The target is a DUF1659 domain-containing protein from Acetobacterium. The site considered here is a helix and its neighbouring strands and loops, and the binder is a 121-residue nanobody.

Target sequence: MPVTTDFLSNKVQVRSNYGMVDGKETIKSKTYSNLKASASDDDIYAVAVALGDLQEPTMEEVIKIESTLLIPGV

Starting nanobody: QVQLQESGGGLVQPGGSLRLSCAASGRLSSNYITSWFRQAPGKEREFVAVALFVSGVIFYADSVQGRFTVSRDDAKNTVYLQMNSLKPEDTAVYYCAILTPVSRTRYFPYWGQGTQVTVSA

Computed backbone of the complex, before any changes:
């Protein structure tokens, strides 16, 4: 019997490179929660780019984290 | 070219509510991105919220998540920030920004002049 799924969450992690800080390459991550299941990857990326344009550190990566519950079939 | 005017700031007691408005003089296309920032005296400007309303992509700073809500009224060409359960640490000048796409990877921001919000007993 096939499993069914239940959407749990979408999150977006934006990783930005601050360059050398105290002789160390410094990469910081910020995570944003509560994305709608229907939000497209293109629109998520567009918002991340817009945030990067308002902030100084270079954005290197945008990571979507999608969580789904697998429910056994009967 | 877009000019922005924030309003709705003021003095409010802790636990109170305010709604900020950001009225645009130019047309707000559905693909523009809306943002709110704030700056307290002696501190760096802090991200509050960003939204692409047509797609329902909305991010909030952790410090305001669950208390603040952004919205847009297309008929009035106005963006709102609803602030509930206000705390003294929310005291700041609040700025709206409208970001217009320049390319696939770049946006150009238009900023308002700011409105003061003071939360004090």

All structures are models, and effects on binding are computed from them rather than measured. Numbering is sequential along each chain, not by an antibody scheme. Residues belong to the nanobody unless identified as the target's.

## Variant 1: L52P, S55R, L99G, Y107F

L52P and S55R alter CDR2, while L99G and Y107F alter CDR3. The starting design cannot be placed reliably on the target, so its contacts are unknown. The variant is predicted to bind worse and is dropped. Its placement is also uncertain, leaving no structural explanation.

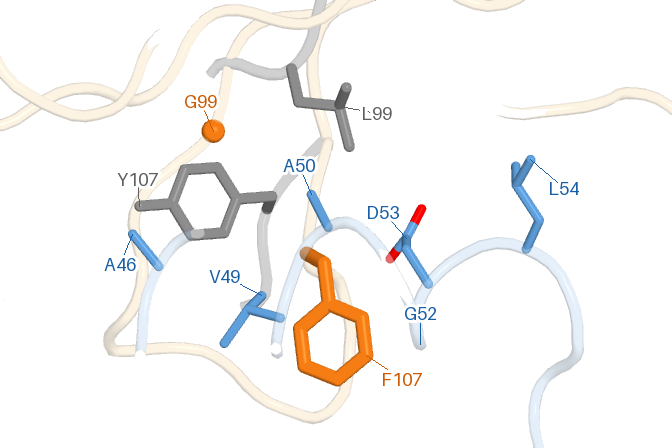
Y107F and L99G near target Ala46, Val49, Ala50 and Leu54, with old side chains gray, new ones orange and target residues blue. Throughout, dashed lines are the polar contacts of just the one model drawn; some don't hold up in repeat predictions, and the text doesn't count them.

## Variant 2: L52F

L52F puts an aromatic ring in place of Leu52, whose partners are unknown. Predicted affinity is about the same, and the starting sequence remains the working design. Phe52 rests against target Asp43, Ala46 and Val47, but reaching the helix brings no clear gain.

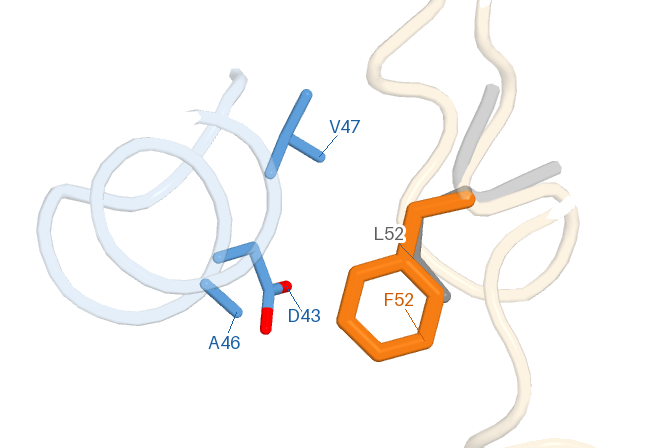
L52F beside target Asp43, Ala46 and Val47.

## Variant 3: L52H

L52H gives the same position a smaller, more polar ring. Binding is predicted to stay essentially level, so leucine is retained. His52 meets target Val47, and neither ring appears to offer an advantage.

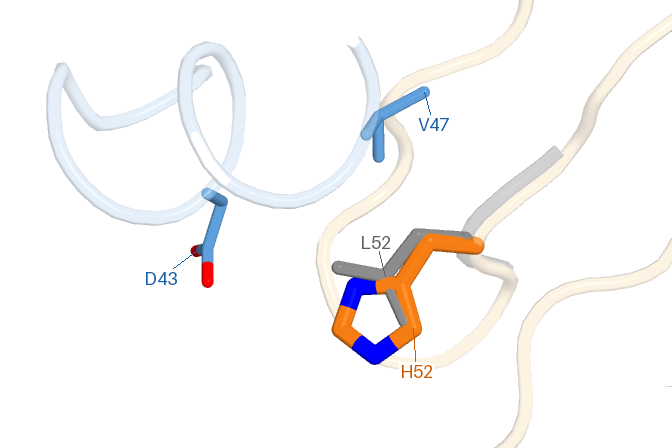
L52H beside target Asp43 and Val47.

## Variant 4: G56L, Y107F

G56L adds a side chain in CDR2 and Y107F removes a hydroxyl in CDR3, both at positions without established contacts. The pair is predicted to strengthen binding and enters the working design. Leu56 lies against target Lys36, and Phe107 covers target Ala46, Val49 and Ala50. This nonpolar patch plausibly suits phenylalanine, while leucine can use the lysine's hydrocarbon stem, though neither change is tested alone.

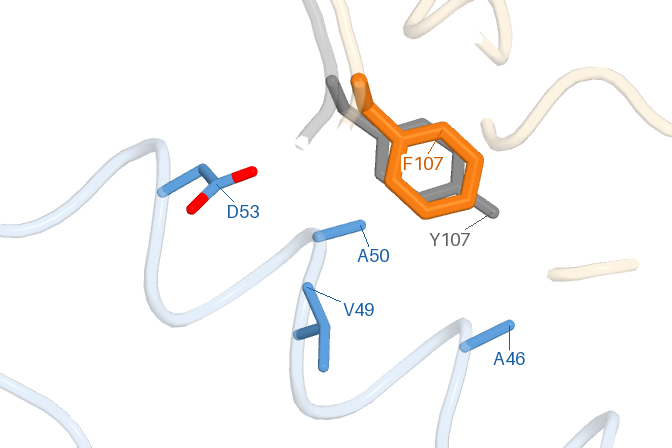
Y107F beside target Ala46, Val49, Ala50 and Asp53.

## Variant 5: V50I

V50I adds one carbon to a CDR2 residue touching target Val47 and Leu51. Predicted affinity rises, and the change is kept. Ile50 holds both partners and also reaches target Ala50, probably filling space against the helix. Elsewhere, Phe59 gains target Ala48 and Thr105 gains target Tyr45, while Phe107 leaves target Val49.

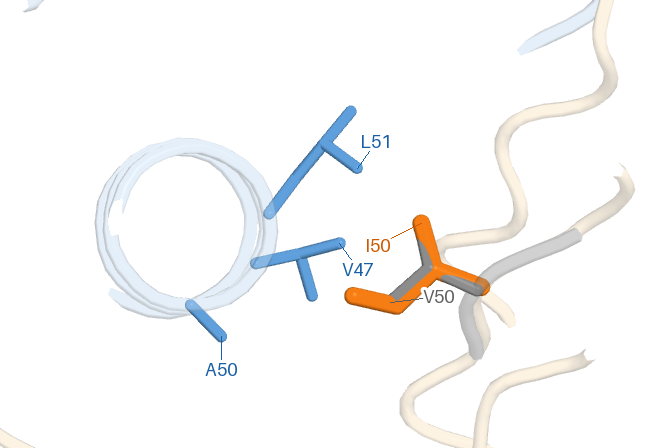
V50I beside target Val47, Ala50 and Leu51.

## Variant 6: S35D, L56T, L99F, P109Q

S35D, L99F and P109Q surround target Leu54, which Ser35 grazes and Leu99 and Pro109 contact. Leu99 also meets target Ala50, and L56T replaces the leucine on target Lys36. The set is predicted to weaken binding greatly and is discarded. No reliable placement remains. Charge or extra bulk beside the target's leucine may be responsible.

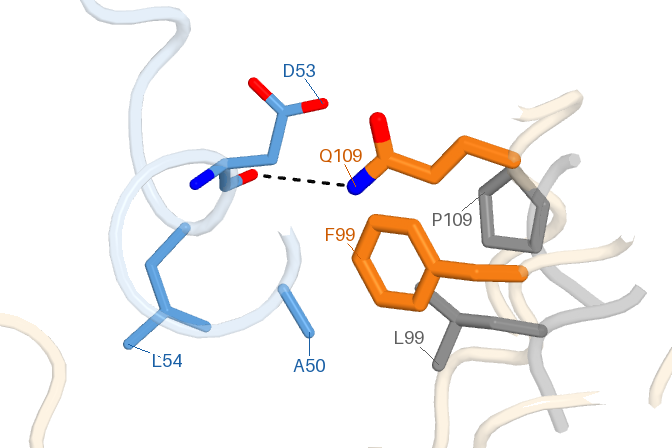
L99F and P109Q near target Ala50, Asp53 and Leu54.

## Variant 7: L99N, F107V

L99N makes the residue on target Ala50 and Leu54 polar, and F107V shrinks the one on target Ala46 and Ala50. Predicted affinity falls sharply, so neither is kept. Asn99 has no stable partner, and Val107 makes only a backbone hydrogen bond to target Asp53. Arg106 gains a salt bridge to that aspartate, which apparently cannot replace the lost hydrophobic cover.

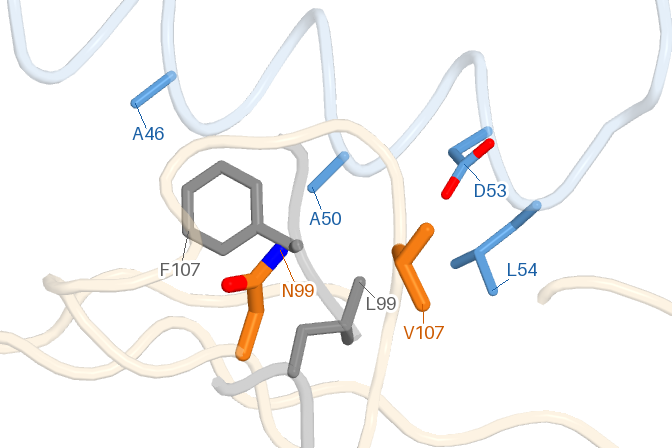
F107V and L99N near target Ala46, Ala50, Asp53 and Leu54.

## Variant 8: I50V, L56G, I58T, F107Y

I50V, L56G and F107Y undo the retained changes facing the target's helix and its Lys36. I58T alters a residue that brushes target Leu35. This variant is predicted to bind far more weakly and is set aside. It nearly restores the starting sequence, which likely explains why its placement is again uncertain.

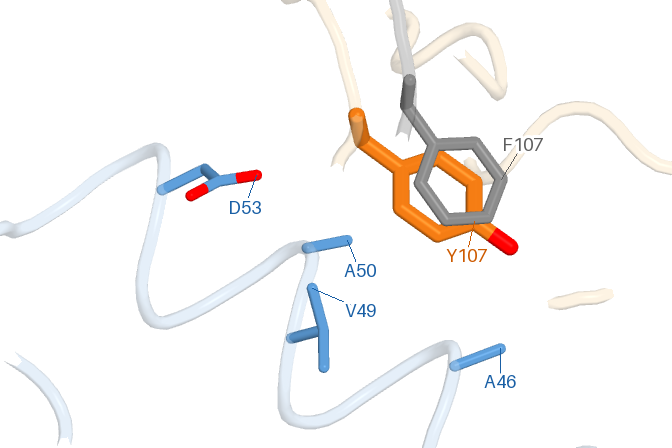
F107Y near target Ala46, Val49, Ala50 and Asp53.

## Variant 9: S55R, T100I, R104V, P109K

S55R replaces a serine hydrogen-bonded to target Asp43, and P109K a proline on target Leu54. T100I alters a residue with no consistent partner, and R104V one that grazes target Ala46. Together they are predicted to improve binding, and all four join the working design.

Arg55 forms a salt bridge with target Asp43. Lys109 forms one with target Asp53, hydrogen-bonds to its backbone and still contacts target Leu54. Ile100 remains unengaged, Val104 skims target Val49, and Phe107 trades target Ala46 for target Val49 and Asp53. Charge pairing toward both ends of the helix is a plausible reason, although no change is isolated.

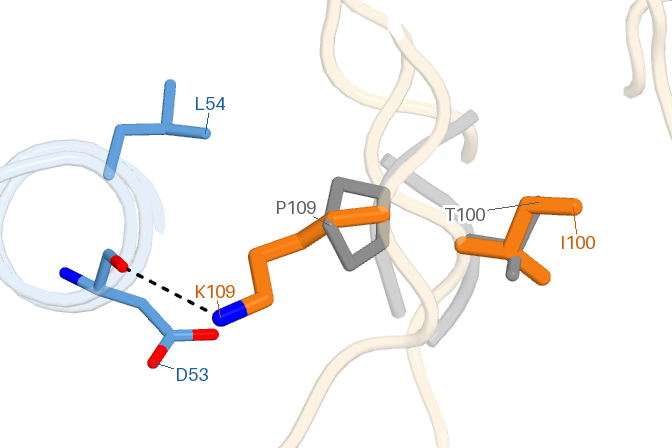
P109K and T100I with target Asp53 and Leu54.

## Variant 10: I33P, L99F

I33P replaces a CDR1 residue on target Ala50, and L99F enlarges the leucine on target Ala50 and Leu54. The pair is predicted to impair binding severely and is rejected. The nanobody no longer docks convincingly. Proline may distort the backbone, or phenylalanine may crowd the helix.

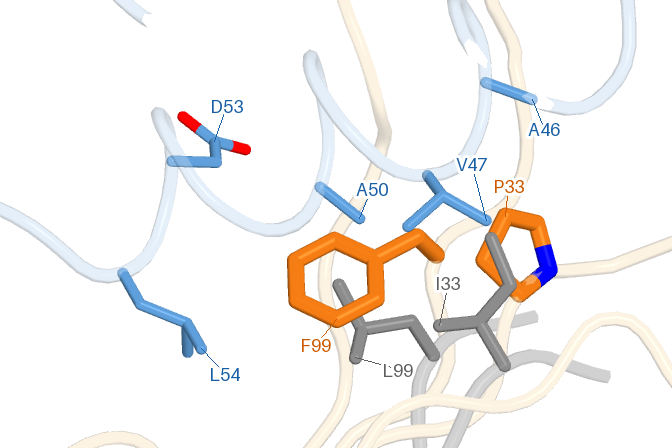
L99F and I33P near target Ala46, Val47, Ala50 and Leu54.

## Variant 11: S35D, L56I

S35D adds negative charge where serine lightly meets target Leu54, and L56I moves the branch of the side chain on target Lys36. Predicted affinity falls steeply, and the working design stands. The new contacts cannot be assigned. Burying aspartate beside a leucine seems the likelier cost, but isoleucine may contribute.

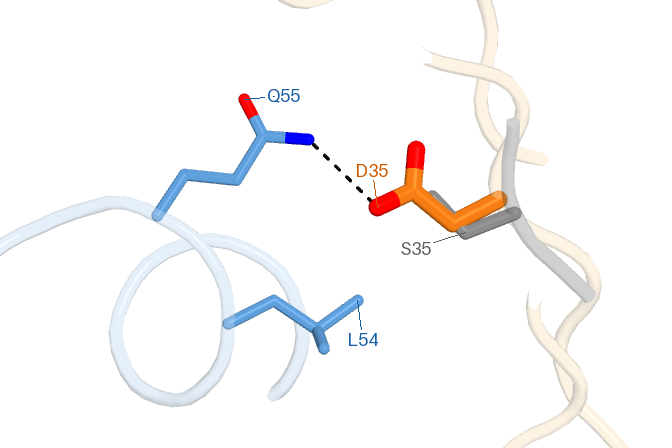
S35D near target Leu54 and Gln55.

## Variant 12: F59Y, T105S

F59Y adds a hydroxyl to a ring nestled among target Val12, Tyr32, Leu35, Val47 and Ala48. T105S removes a methyl from the residue on target Val49. The variant is predicted to bind much worse and is dropped. Its position on the target is unresolved, perhaps because the largely nonpolar pocket accommodates a hydroxyl poorly, though the lost methyl could also matter.

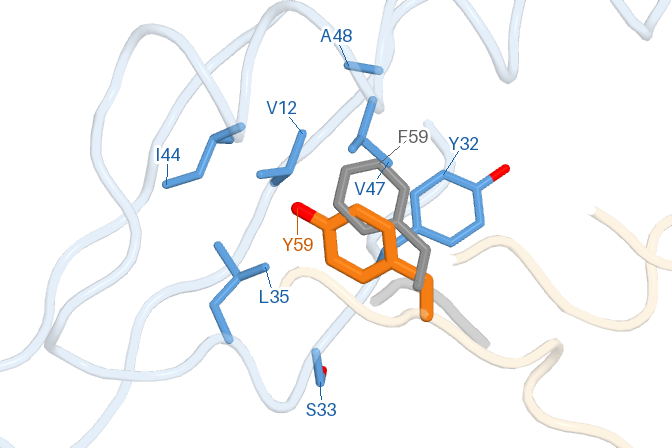
F59Y among target Val12, Tyr32, Leu35, Val47 and Ala48.

## Variant 13: F53L

F53L shrinks a CDR2 residue with no persistent target contact. The nanobody is predicted to bind more tightly, and this becomes the working design. Leu53 has no regular partner either. Framework Asp62 gains a salt bridge with target Lys30, and Leu52 leaves target Val47. Direct contacts at position 53 do not explain the gain.

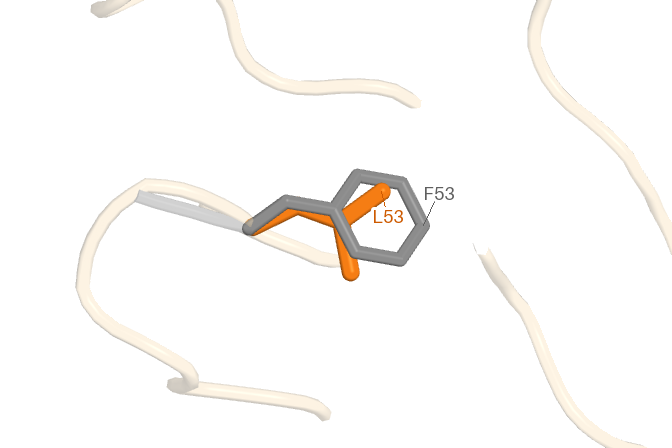
F53L, with no target residue near enough to draw.

## Variant 14: R55G, V104E

R55G removes the side chain lying against target Asp43, and V104E makes acidic a residue now on target Tyr45. These changes are predicted to weaken binding and are not kept. Gly55 only skims target Ala39 and Asp43, and Glu104 grazes target Val49. Reduced packing and a more negative charge facing an acidic helix could both contribute.

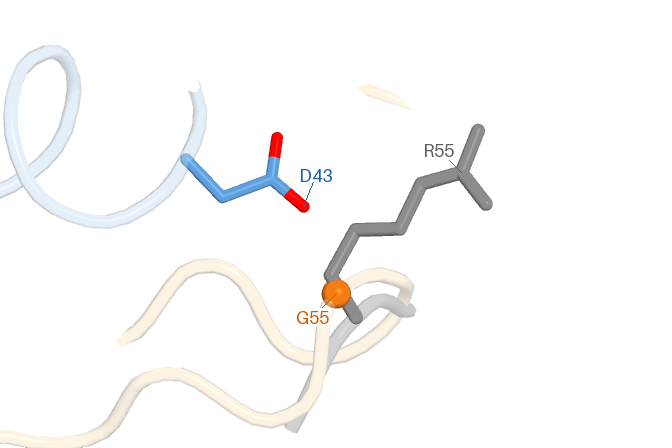
R55G beside target Asp43.

## Variant 15: S35Y, F59Y

S35Y enlarges the serine at the edge of target Leu54, while F59Y revisits the pocket around target Tyr32 and Leu35. Predicted affinity falls a long way, leaving the working design unchanged. Tyr35 contacts target Ala50, Asp53 and Leu54, hydrogen-bonding to the aspartate, but the nanobody shifts. Tyr59 lacks the contacts with target Val12 and Ala48, and Leu56 leaves target Lys36. The new interactions seem to come at the expense of overall fit.

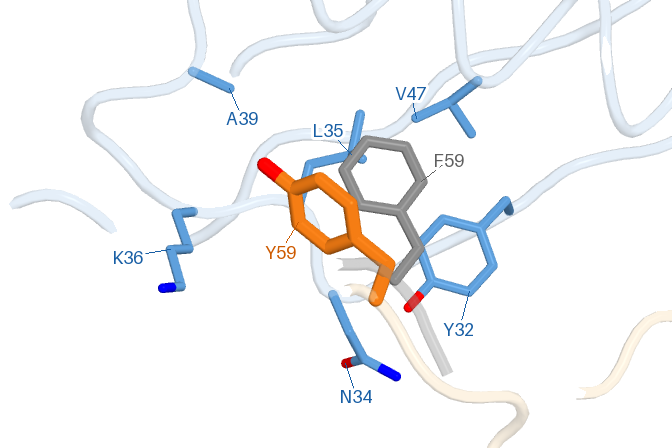
F59Y near target Tyr32, Leu35 and Val47, with the old binder laid onto the new pose.

## Variant 16: I50E, L56Q

I50E introduces charge where isoleucine meets target Val47, Ala50 and Leu51. L56Q makes the residue on target Lys36 polar. The pair is predicted to impair binding heavily and is discarded. No dependable arrangement emerges, plausibly because glutamate would have to shed water against a nonpolar surface.

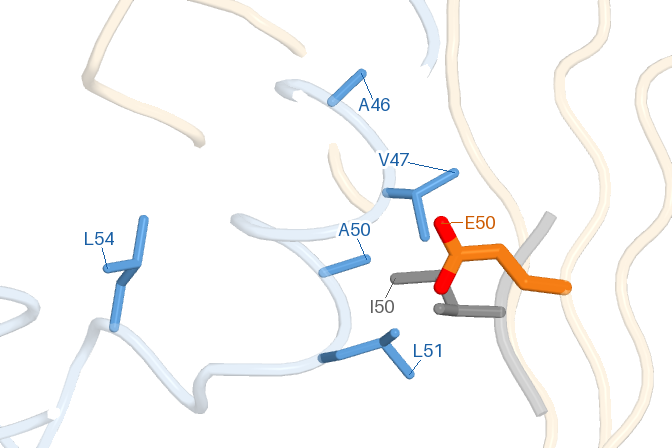
I50E near target Val47, Ala50, Leu51 and Leu54.

## Variant 17: V54I, L56G, L99T, K109S

V54I alters a residue without a stable partner. L56G, L99T and K109S shorten side chains on target Lys36, on target Ala50 and Leu54, and on target Asp53 and Leu54, respectively. The variant is predicted to bind more weakly and is not adopted. Ile54 stays unengaged, and the shortened residues only brush their former partners. Looser packing and loss of the salt bridge to target Asp53 are likely causes.

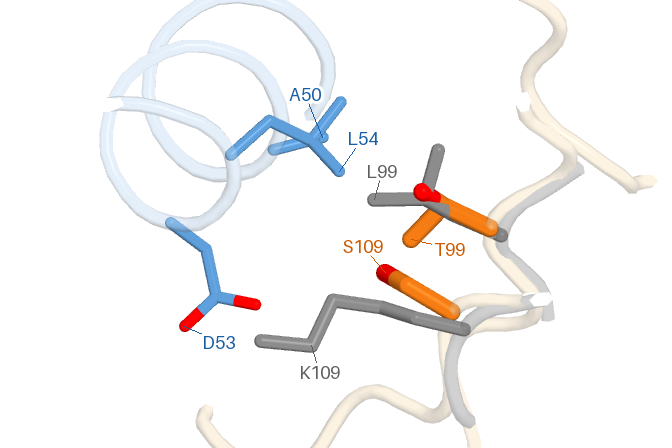
K109S and L99T near target Ala50, Asp53 and Leu54.

## Variant 18: S35V, I50T, L56F, F107L

S35V and L56F enlarge the residues beside target Leu54 and Lys36. I50T replaces the isoleucine on target Val47, Ala50 and Leu51, and F107L the ring on target Val49, Ala50 and Asp53. The result is predicted to bind far worse and is dropped. Val35 and Phe56 engage the same neighbours, but Thr50 keeps only target Val47 and Leu107 only target Asp53. Uncovering the middle of the helix probably drives the loss.

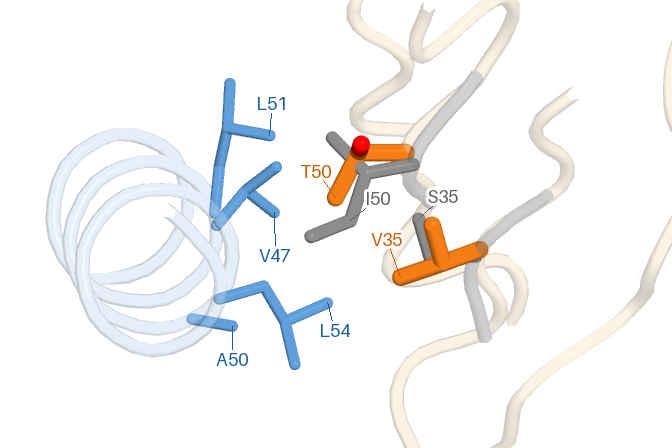
I50T and S35V near target Val47, Ala50, Leu51 and Leu54.

## The resulting design

Variant 13 is the best overall and is predicted to bind far better than the start, with moderate confidence in its modelled interface. It carries V50I, F53L, S55R, G56L, T100I, R104V, Y107F and P109K.

Final nanobody: QVQLQESGGGLVQPGGSLRLSCAASGRLSSNYITSWFRQAPGKEREFVAIALLVRLVIFYADSVQGRFTVSRDDAKNTVYLQMNSLKPEDTAVYYCAILIPVSVTRFFKYWGQGTQVTVSA

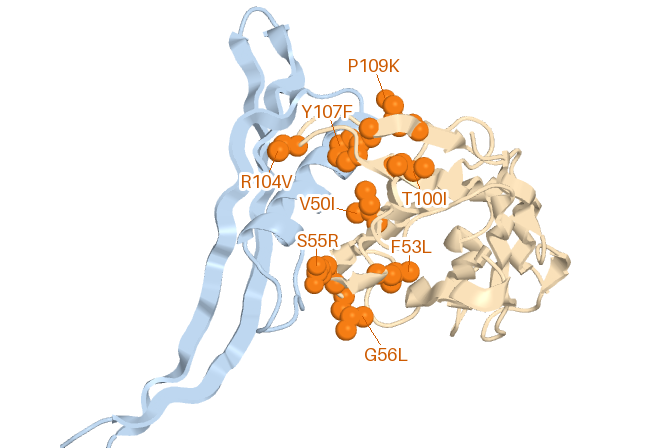
The final complex, with the target pale blue, the binder pale orange and side chains that differ from the start as orange spheres.

The predictions favor closely fitted hydrophobic side chains over the target's helix: Ile50, Leu99 and Phe107 around target Ala50, with Phe59 in the adjoining pocket and Leu56 on target Lys36. Val57 and framework Phe37, Phe47 and Trp111 extend this surface but are untested. At the edges, the favored design places positive Arg55 and Lys109 by target Asp43 and Asp53. Leucine is preferred to phenylalanine at binder position 53, for unclear reasons.

The predictions disfavor variants with polar residues at binder positions 50 or 99, phenylalanine at 99, tyrosine at 59, smaller side chains at 107, or charge or bulk in place of Ser35. These cautions come from combined changes, but together they suggest keeping the nonpolar core snug and adding complementary charges at its rim.